The target is the bacterial putative septation protein SpoVG: MEITDVRIYLRDNEKLKAFVTVTFDDDFVVRGMKVIDGNKGRFVAMPSRRRNDGTFQDIAHPINNDMREYIEEKVFKAYDEAVEKRKEELESETAAGPTAAEDAEEEEETEGIEETE

The starting binder is an antibody Fv: VH: QVQLQQSGPRLVRPSQTLSLTCAISGDSISSSGYLWSWIRQSPSRGLEWLGRTFVDFGDFNDYAVSVKSRITVNPDTSRNQFTLQLNSVTPEDTALYYCARRIEHTDTLDIWGQGTLVTVSS VL: QSALTQPASVSGSPGQSITISCTGTSSVIENTKYFSWYQQHPDKAPKVLLYEVSKRASGVSSRFSGSKSGNTASLTISGLQAEDQADYHCSSVRYGGRIVFGGGTKLTVL

The two are predicted to dock like this:
Amino acid sequence: MEITDVRIYLRDNEKLKAFVTVTFDDDFVVRGMKVIDGNKGRFVAMPSRRRNDGTFQDIAHPINNDMREYIEEKVFKAYDEAVEKRKEELESETAAGPTAAEDAEEEEETEGIEETE
Amino acid sequence: QVQLQQSGPRLVRPSQTLSLTCAISGDSISSSGYLWSWIRQSPSRGLEWLGRTFVDFGDFNDYAVSVKSRITVNPDTSRNQFTLQLNSVTPEDTALYYCARRIEHTDTLDIWGQGTLVTVSS
Amino acid sequence: QSALTQPASVSGSPGQSITISCTGTSSVIENTKYFSWYQQHPDKAPKVLLYEVSKRASGVSSRFSGSKSGNTASLTISGLQAEDQADYHCSSVRYGGRIVFGGGTKLTVL
């Protein structure tokens, strides 16, 4: 059972850093995983439901440490790439042509359409 | 089968709030695997993705940097619809506004509303 | 202003093949499979044509094909027909799930 895709949806939050969708074998999707920045370091939370007694029960989970580590490895790799690439995209947008930067006073992309005519 | 029907004003004065509604028929806004999105189109900027919401992740929203300080996208599960609010509009917000359904696993906008041309003018 | 650059216009005669290019950075083209093309006729909403670079959406003619090489994606229309006259938009997903569009290409069938 192999992870074939990891979708990262970033948040601006101190603790809940992202929602994650994982695809296994190009055939099976698990939604509702989360990247959490916990007190003991970051971890991947499994999708869960709230029980009547206020506790949470995972509705999908690894059954051994090797699978848990495999999921975390793939998710954290994708998460770190998403964070770095969003930072690069934001820097690229703020560095967009002097006219765009001056007029926008913030991040705007330099259009390329005028150059291709 | 699945259709997105847009409604809202076509003329908005500068500094006011632009509000549009997208009603969903033939499926539930709570169906898994979809993101509900707003896009606008103008001659100067072409197609521009504005933002989206996830219903099943507790209103987890993300917005384009260019509008993030002024925009809110809200789902309404009881009415099977979602809304766009864009505050403090200027004439540069004049555009054809679309809502669309995004399929997560293919990352496509597969169903679009009919479009609403909104003019921001005095 | 877009992270994806398309030519403003392309033209062709019926029966010919034409190619529309879309250039961007590695993050929006080379390093992702989540790349799409949309067709938009006048006064209509865009319609998905291709997804995952080269996969055709339901009901789309095999005359439409897609590919990518490095930071350039291409839409090829073979056997050009009058009804292919439309605007064509490329699209990708930035990291973190934000969508970007190219500026669009107007295809004229002469």
């Amino acid at each position: 059972m192999e992870i074939t895709d990891v979708r990262i949806y970033l948040r601006d939050n101190e603790k809940l850093k992202a929602f994650v969708t994982v695809t296994f074998d190009d055939d099976f999707v698990v939604r509702g995983m989360k990247v959490i920045d916990g007190n003991k370091g970051r971890f991947v939370a499994m999708p869960s439901r709230r029980r009547n007694d206020g506790t949470f029960q995972d509705i999908a989970h690894p059954i051994n440490n090797d699978m848990r580590e495999y999921i975390e490895e793939k998710v954290f790799k994708a998460y770190d790439e998403a964070v770095e690439k969003r930072k690069e995209e934001l820097e690229s947008e703020t560095a967009a042509g002097p006219t765009a930067a001056e007029d926008a006073e913030e991040e705007e992309e330099t259009e390329g359409i005028e150059e291709t005519e | 089968q699945v259709q997105l029907q847009q409604s809202g004003p076509r003329l908005v004065r500068p500094s006011q709030t632009l509000s549009l509604t997208c009603a969903i028929s033939g499926d539930s806004i709570s169906s898994s695997g979809y993101l509900w999105s707003w896009i606008r189109q103008s001659p100067s900027r072409g197609l521009e993705w504005l933002g989206r919401t996830f219903v099943d992740f507790g209103d987890f929203n993300d917005y384009a940097v260019s509008v993030k300080s002024r925009i809110t996208v809200n789902p309404d599960t009881s009415r099977n619809q979602f809304t766009l609010q864009l505050n403090s509009v200027t004439p540069e917000d004049t555009a054809l506004y679309y809502c669309a359904r995004r399929i997560e696993h293919t990352d496509t906008l597969d169903i679009w509303g009919q479009g609403t041309l909104v003019t921001v003018s005095s | 202003q877009s992270a994806l650059t398309q030519p403003a216009s392309v033209s062709g005669s019926p029966g010919q093949s034409i190619t529309i290019s879309c250039t961007g950075t590695s993050s929006v083209i080379e390093n992702t499979k989540y790349f799409s093309w949309y067709q938009q006729h006048p006064d209509k909403a865009p319609k998905v044509l291709l997804y995952e670079v080269s996969k055709r959406a339901s009901g789309v003619s095999s005359r439409f094909s897609g590919s990518k090489s490095g930071n350039t994606a291409s839409l090829t229309i073979s056997g050009l027909q009058a009804e292919d006259q439309a605007d064509y938009h490329c699209s990708s997903v930035r990291y973190g799930g934000r969508i970007v569009f190219g500026g669009g290409t107007k295809l004229t069938v002469l």

The site spans target strands carrying D5, R7, Y9, F19 and R31, and a helix carrying K85, R86, E89 and L90. Binder residues are marked heavy or light and numbered sequentially along each chain; unmarked residues belong to the target. All structures and binding effects are model predictions, and experiments might show otherwise.

Trial 1 changes F to I at heavy position 60 and R to G at light position 94. The phenylalanine rests against Y9, R11 and F19, and the arginine forms salt bridges with E89 and E93. The pair is predicted to improve binding and becomes the running best. Heavy I60 keeps the F19 contact, light G94 only grazes the helix, and in a shifted pose light S27 and light V93 gain backbone hydrogen bonds to K85. Glycine may let the loop settle differently, but neither substitution is tested alone.

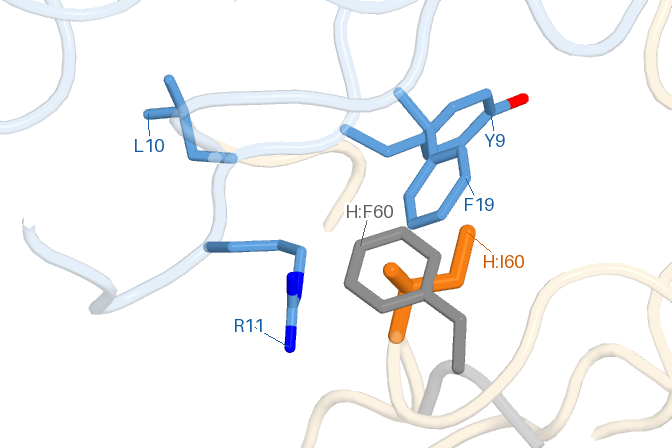
F to I at heavy position 60 near Y9, R11 and F19, with the old side chain gray, the new one orange and target residues blue. Each close-up shows one of several predicted models, with close polar atoms joined by dashes; the description keeps to bonds found in a majority of the models.

Trial 2 changes D to K at heavy position 110, which has no lasting target contact. Predicted affinity falls, and the aspartate stays. The lysine also makes no steady contact, yet the pose moves and both new hydrogen bonds to K85 disappear. The charge reversal may act indirectly, through the shape of CDR-H3.

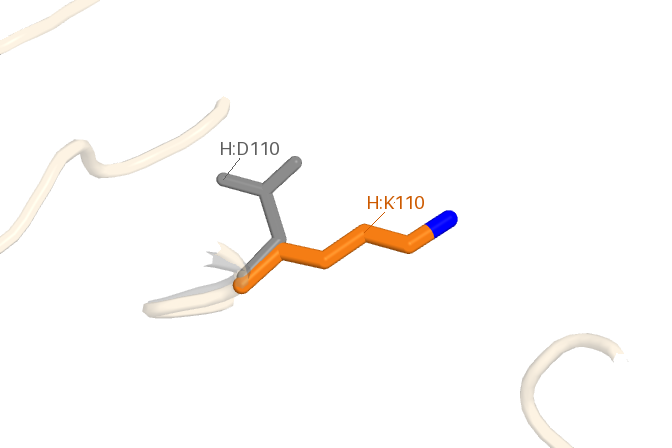
D to K at heavy position 110, with the old binder overlaid on the new pose and no target residue nearby.

Trial 3 changes R to E at heavy position 102 and G to F at light position 97. The arginine lies near the similarly charged R7, while the glycine has no regular partner. Predicted affinity rises, and both substitutions are carried forward. Light F97 lies against R7 and Y9, whereas heavy E102 makes no steady contact. The added aromatic surface is a plausible cause, though this trial cannot separate it from the charge change.

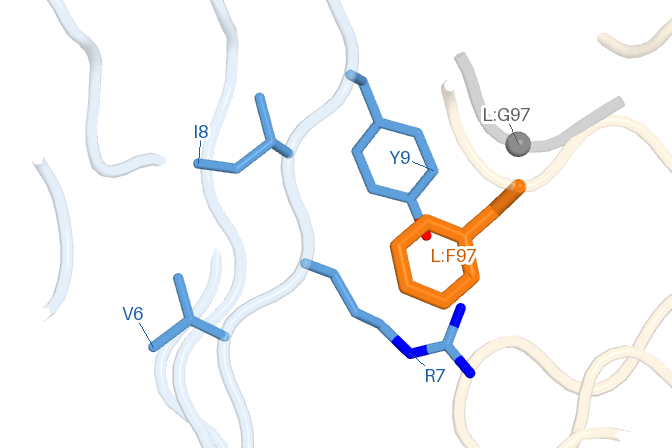
G to F at light position 97, beside R7, I8 and Y9.

Trial 4 changes D to L at heavy position 107, where the aspartate forms a salt bridge with R7. This is predicted to weaken binding and is not kept. Leucine touches R7 but cannot pair with its charge, and heavy E104 loses its hydrogen bonds to Y9 and T21. Nonpolar contact appears to be a poor replacement for the ion pair.

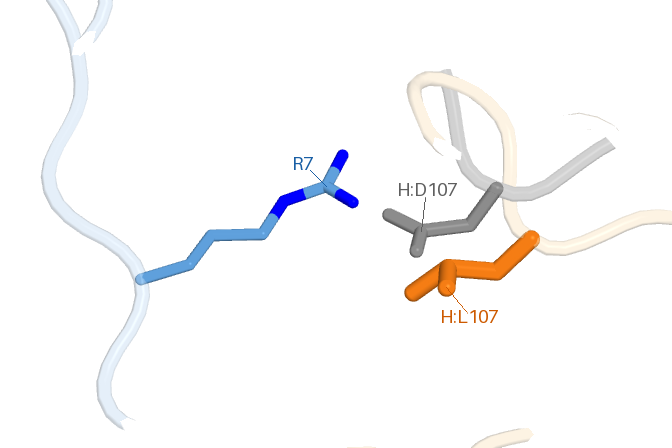
D to L at heavy position 107, beside R7.

Trial 5 changes the same partner of R7, this time D to Y at heavy position 107. Predicted affinity falls sharply, so the aspartate remains. No reliable pose emerges. As with leucine, the lost charge is a likely cause, and the bulky ring may add to the cost.

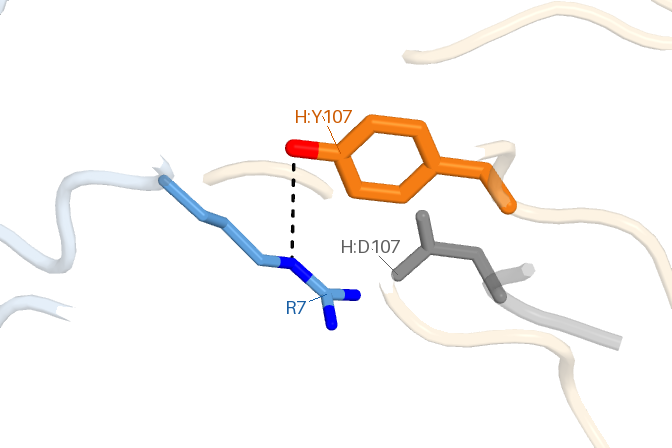
D to Y at heavy position 107, shown with R7.

Trial 6 changes F to W at heavy position 54 and E to K at heavy position 104. The phenylalanine touches Y9; the glutamate pairs with R31, hydrogen-bonds to Y9 and T21, and makes a backbone hydrogen bond with R7. Together they are predicted to impair binding severely and are dropped. The complex cannot be modelled with confidence. A lysine between two target arginines would probably be repelled, although the larger tryptophan may also contribute.

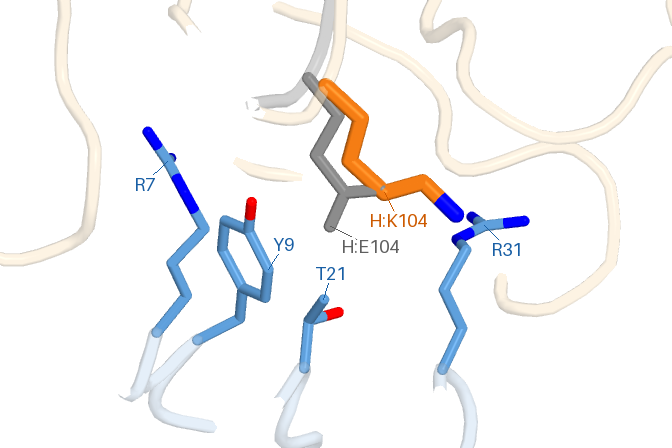
E to K at heavy position 104, overlaid on the earlier pose with R7, Y9, T21 and R31.

Trial 7 changes F to V at heavy position 57 and G to L at light position 94. The ring covers F19, R31 and G32, and the glycine brushes K85 and E89. A large fall in predicted affinity leaves the running best unchanged. Without a dependable pose, lost ring contact and crowding at the helix both remain possible explanations.

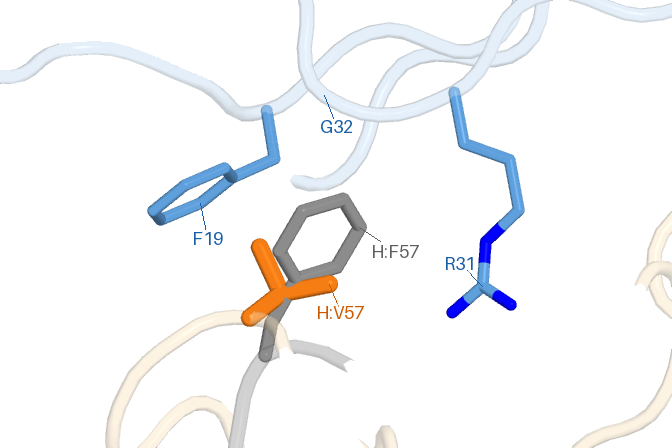
F to V at heavy position 57, with F19, R31 and G32.

Trial 8 changes F to Q at heavy position 54 and Y to Q at light position 95. The phenylalanine contacts Y9, while the tyrosine lies along K85, R86 and E89 and makes a backbone hydrogen bond with E89. The pair is predicted to weaken binding and is set aside. Heavy Q54 only skims R31, and light Q95 retains just the R86 contact and the hydrogen bond. Trading rings for polar side chains probably costs packing at one or both sites.

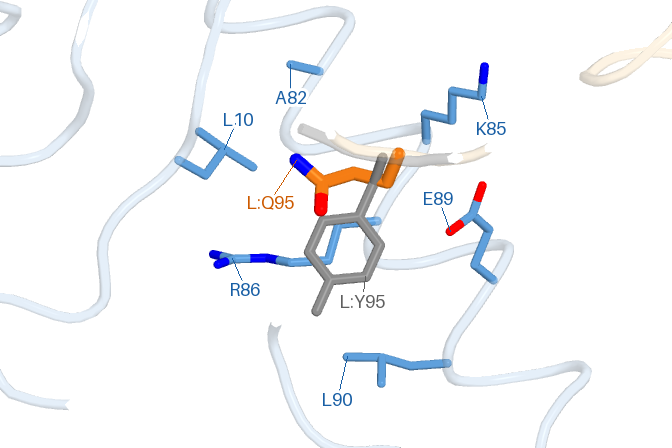
Y to Q at light position 95, with K85, R86, E89 and L90.

Trial 9 changes S to E at light position 27 and Y to D at light position 95. Both old residues engage the helix, the serine through its backbone hydrogen bond to K85. Predicted affinity falls steeply, and neither is adopted. Light E27 hardly reaches K85, and light D95 sits near the negative E89. Repulsion and the loss of the tyrosine's surface may both matter, as may the missing bond to K85.

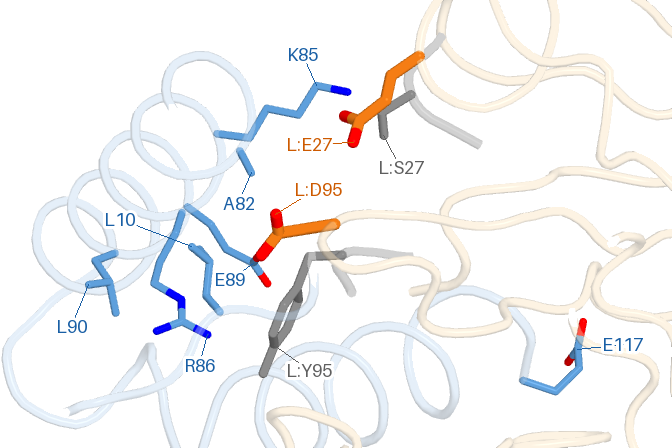
S to E at light position 27 and Y to D at light position 95, with K85, R86 and E89.

Trial 10 changes G to N at light position 96, which makes only glancing contact with I8 and Y9. The substitution is predicted to strengthen binding and joins the running best. The asparagine fits against Y9 and L10 and hydrogen-bonds to the L10 backbone. A small amide seems well suited to this exposed main chain, outweighing a few contacts lost elsewhere.

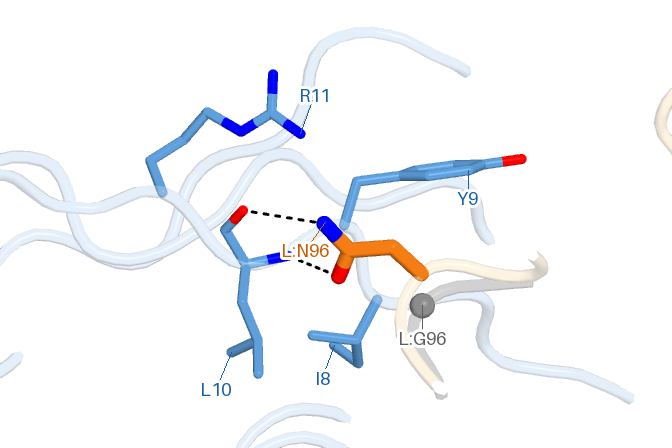
G to N at light position 96, beside I8, Y9, L10 and R11.

Trial 11 changes Y to I at light position 95, where the tyrosine now contacts R86 and E89. Predicted affinity is essentially unchanged, and the tyrosine is retained. Isoleucine lies against K85, R86 and E89, without the backbone hydrogen bond to E89. This suggests that nonpolar bulk matters more here than the aromatic ring itself.

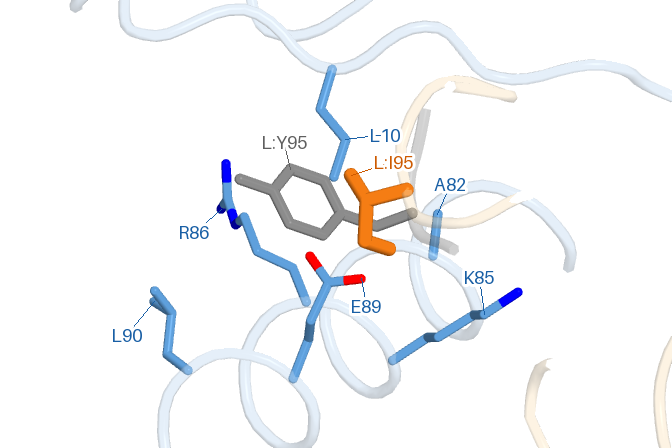
Y to I at light position 95, with K85, R86, E89 and L90.

Trial 12 changes D to N at heavy position 56, a salt-bridge partner of R31. Predicted binding holds about level, so the running best stands. The asparagine has no persistent contact. This bridge appears dispensable, perhaps because heavy E104 also pairs with R31.

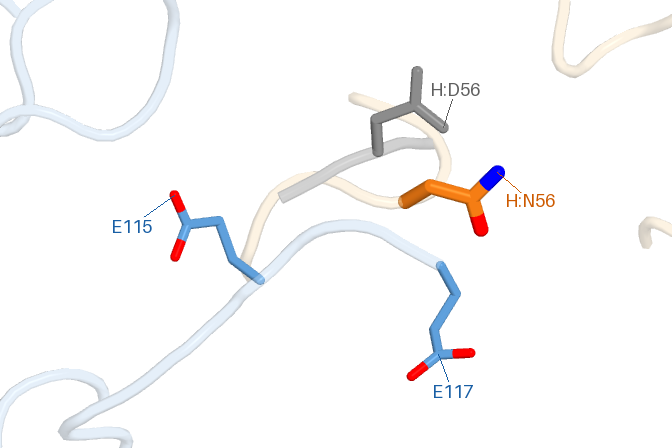
D to N at heavy position 56, with the old binder overlaid on the new pose and E115 and E117 drawn.

Trial 13 changes E to R at heavy position 102, restoring the starting residue in place of a glutamate with no steady contact. Predicted affinity rises, and the arginine is carried forward. It again lies near R7, but the pose shifts: heavy E104 gains a salt bridge with R7, heavy I60 reaches Y9, and heavy F54 moves from Y9 to R31. The arginine's own contact does not explain the gain, which may come from this rearrangement. The result also suggests that light F97 drove the gain in trial 3.

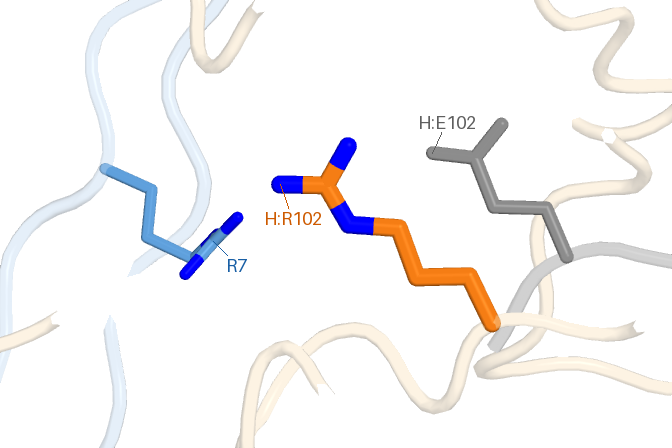
E to R at heavy position 102, near R7.

Trial 14 changes V to R at light position 93, which makes a backbone hydrogen bond to K85. This is predicted to impair binding greatly, and the valine stays. The hydrogen bond survives, but the new arginine approaches R7, which loses its salt bridges with heavy E104 and heavy D107. Unlike heavy R102, a positive charge here seems to disrupt the acidic pairing around R7.

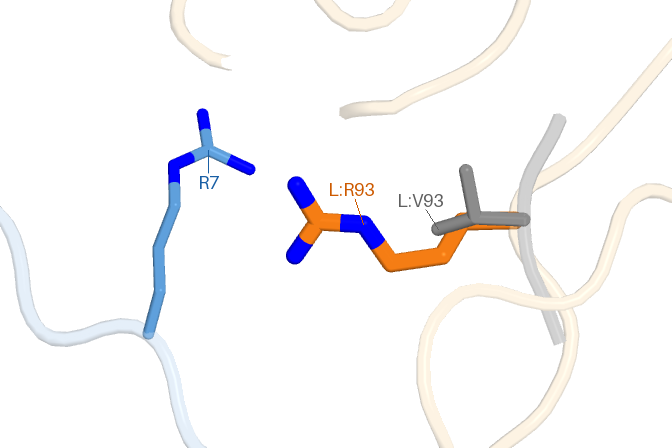
V to R at light position 93, near R7.

Trial 15 changes E to W at heavy position 104 and D to I at heavy position 107. Both acids pair with R7, and the glutamate also engages R31 and Y9. Predicted affinity falls far below that of the running best, and the variant is discarded. No trustworthy pose is obtained. Removing both charged partners of R7 is the likely reason, in line with the other substitutions at these positions.

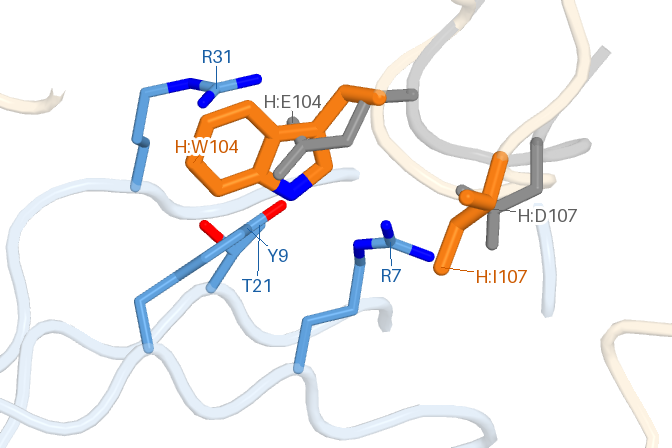
E to W at heavy position 104 and D to I at heavy position 107, overlaid on the earlier pose with R7, Y9, T21 and R31.

Trial 16 changes Y to H at light position 95 and F to L at light position 97. The tyrosine spans K85, R86, E89 and L90, and the phenylalanine covers R7 and Y9. The pair is predicted to weaken binding markedly and is not kept. The smaller residues retain most of these partners, but the pose shifts, heavy E104 loses its bridge to R7, and light N96 leaves Y9. These changes only partly explain so large a loss, which cannot be assigned to either substitution.

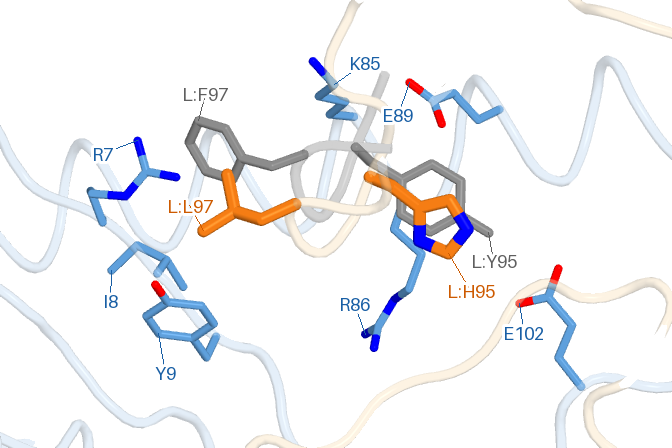
Y to H at light position 95 and F to L at light position 97, with R7, Y9, K85, R86 and E89.

The best design overall is the one from trial 13: VH: QVQLQQSGPRLVRPSQTLSLTCAISGDSISSSGYLWSWIRQSPSRGLEWLGRTFVDFGDINDYAVSVKSRITVNPDTSRNQFTLQLNSVTPEDTALYYCARRIEHTDTLDIWGQGTLVTVSS VL: QSALTQPASVSGSPGQSITISCTGTSSVIENTKYFSWYQQHPDKAPKVLLYEVSKRASGVSSRFSGSKSGNTASLTISGLQAEDQADYHCSSVGYNFRIVFGGGTKLTVL

It differs from the start by F to I at heavy position 60, R to G at light position 94, G to N at light position 96 and G to F at light position 97. Its predicted affinity is far higher, and its interface is modelled with confidence.

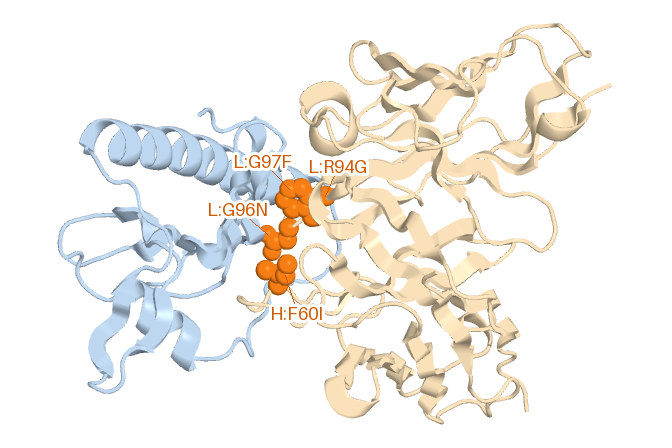
The final complex, with the target pale blue, the binder pale orange and side chains that differ from the start as orange spheres.

The predictions favor a binder that meets R7 with acids at heavy positions 104 and 107, the former also serving R31 and Y9. Along the same strand, they favor an aromatic ring at light position 97 and a small amide at light position 96 that reaches the L10 backbone. The helix suits a bulky, largely nonpolar residue at light position 95, either tyrosine or isoleucine. Glycine at light position 94, isoleucine at heavy position 60 and phenylalanines at heavy positions 54 and 57 are also favored, although, like light F97, they are tested only in pairs. The acid at heavy position 56 appears optional.

The predictions argue against replacing the acids around R7, placing an acid beside E89, and adding positive charge at light position 93 or heavy position 110. Charge is best judged by position, since arginine is favored over glutamate at heavy position 102 despite lying close to R7.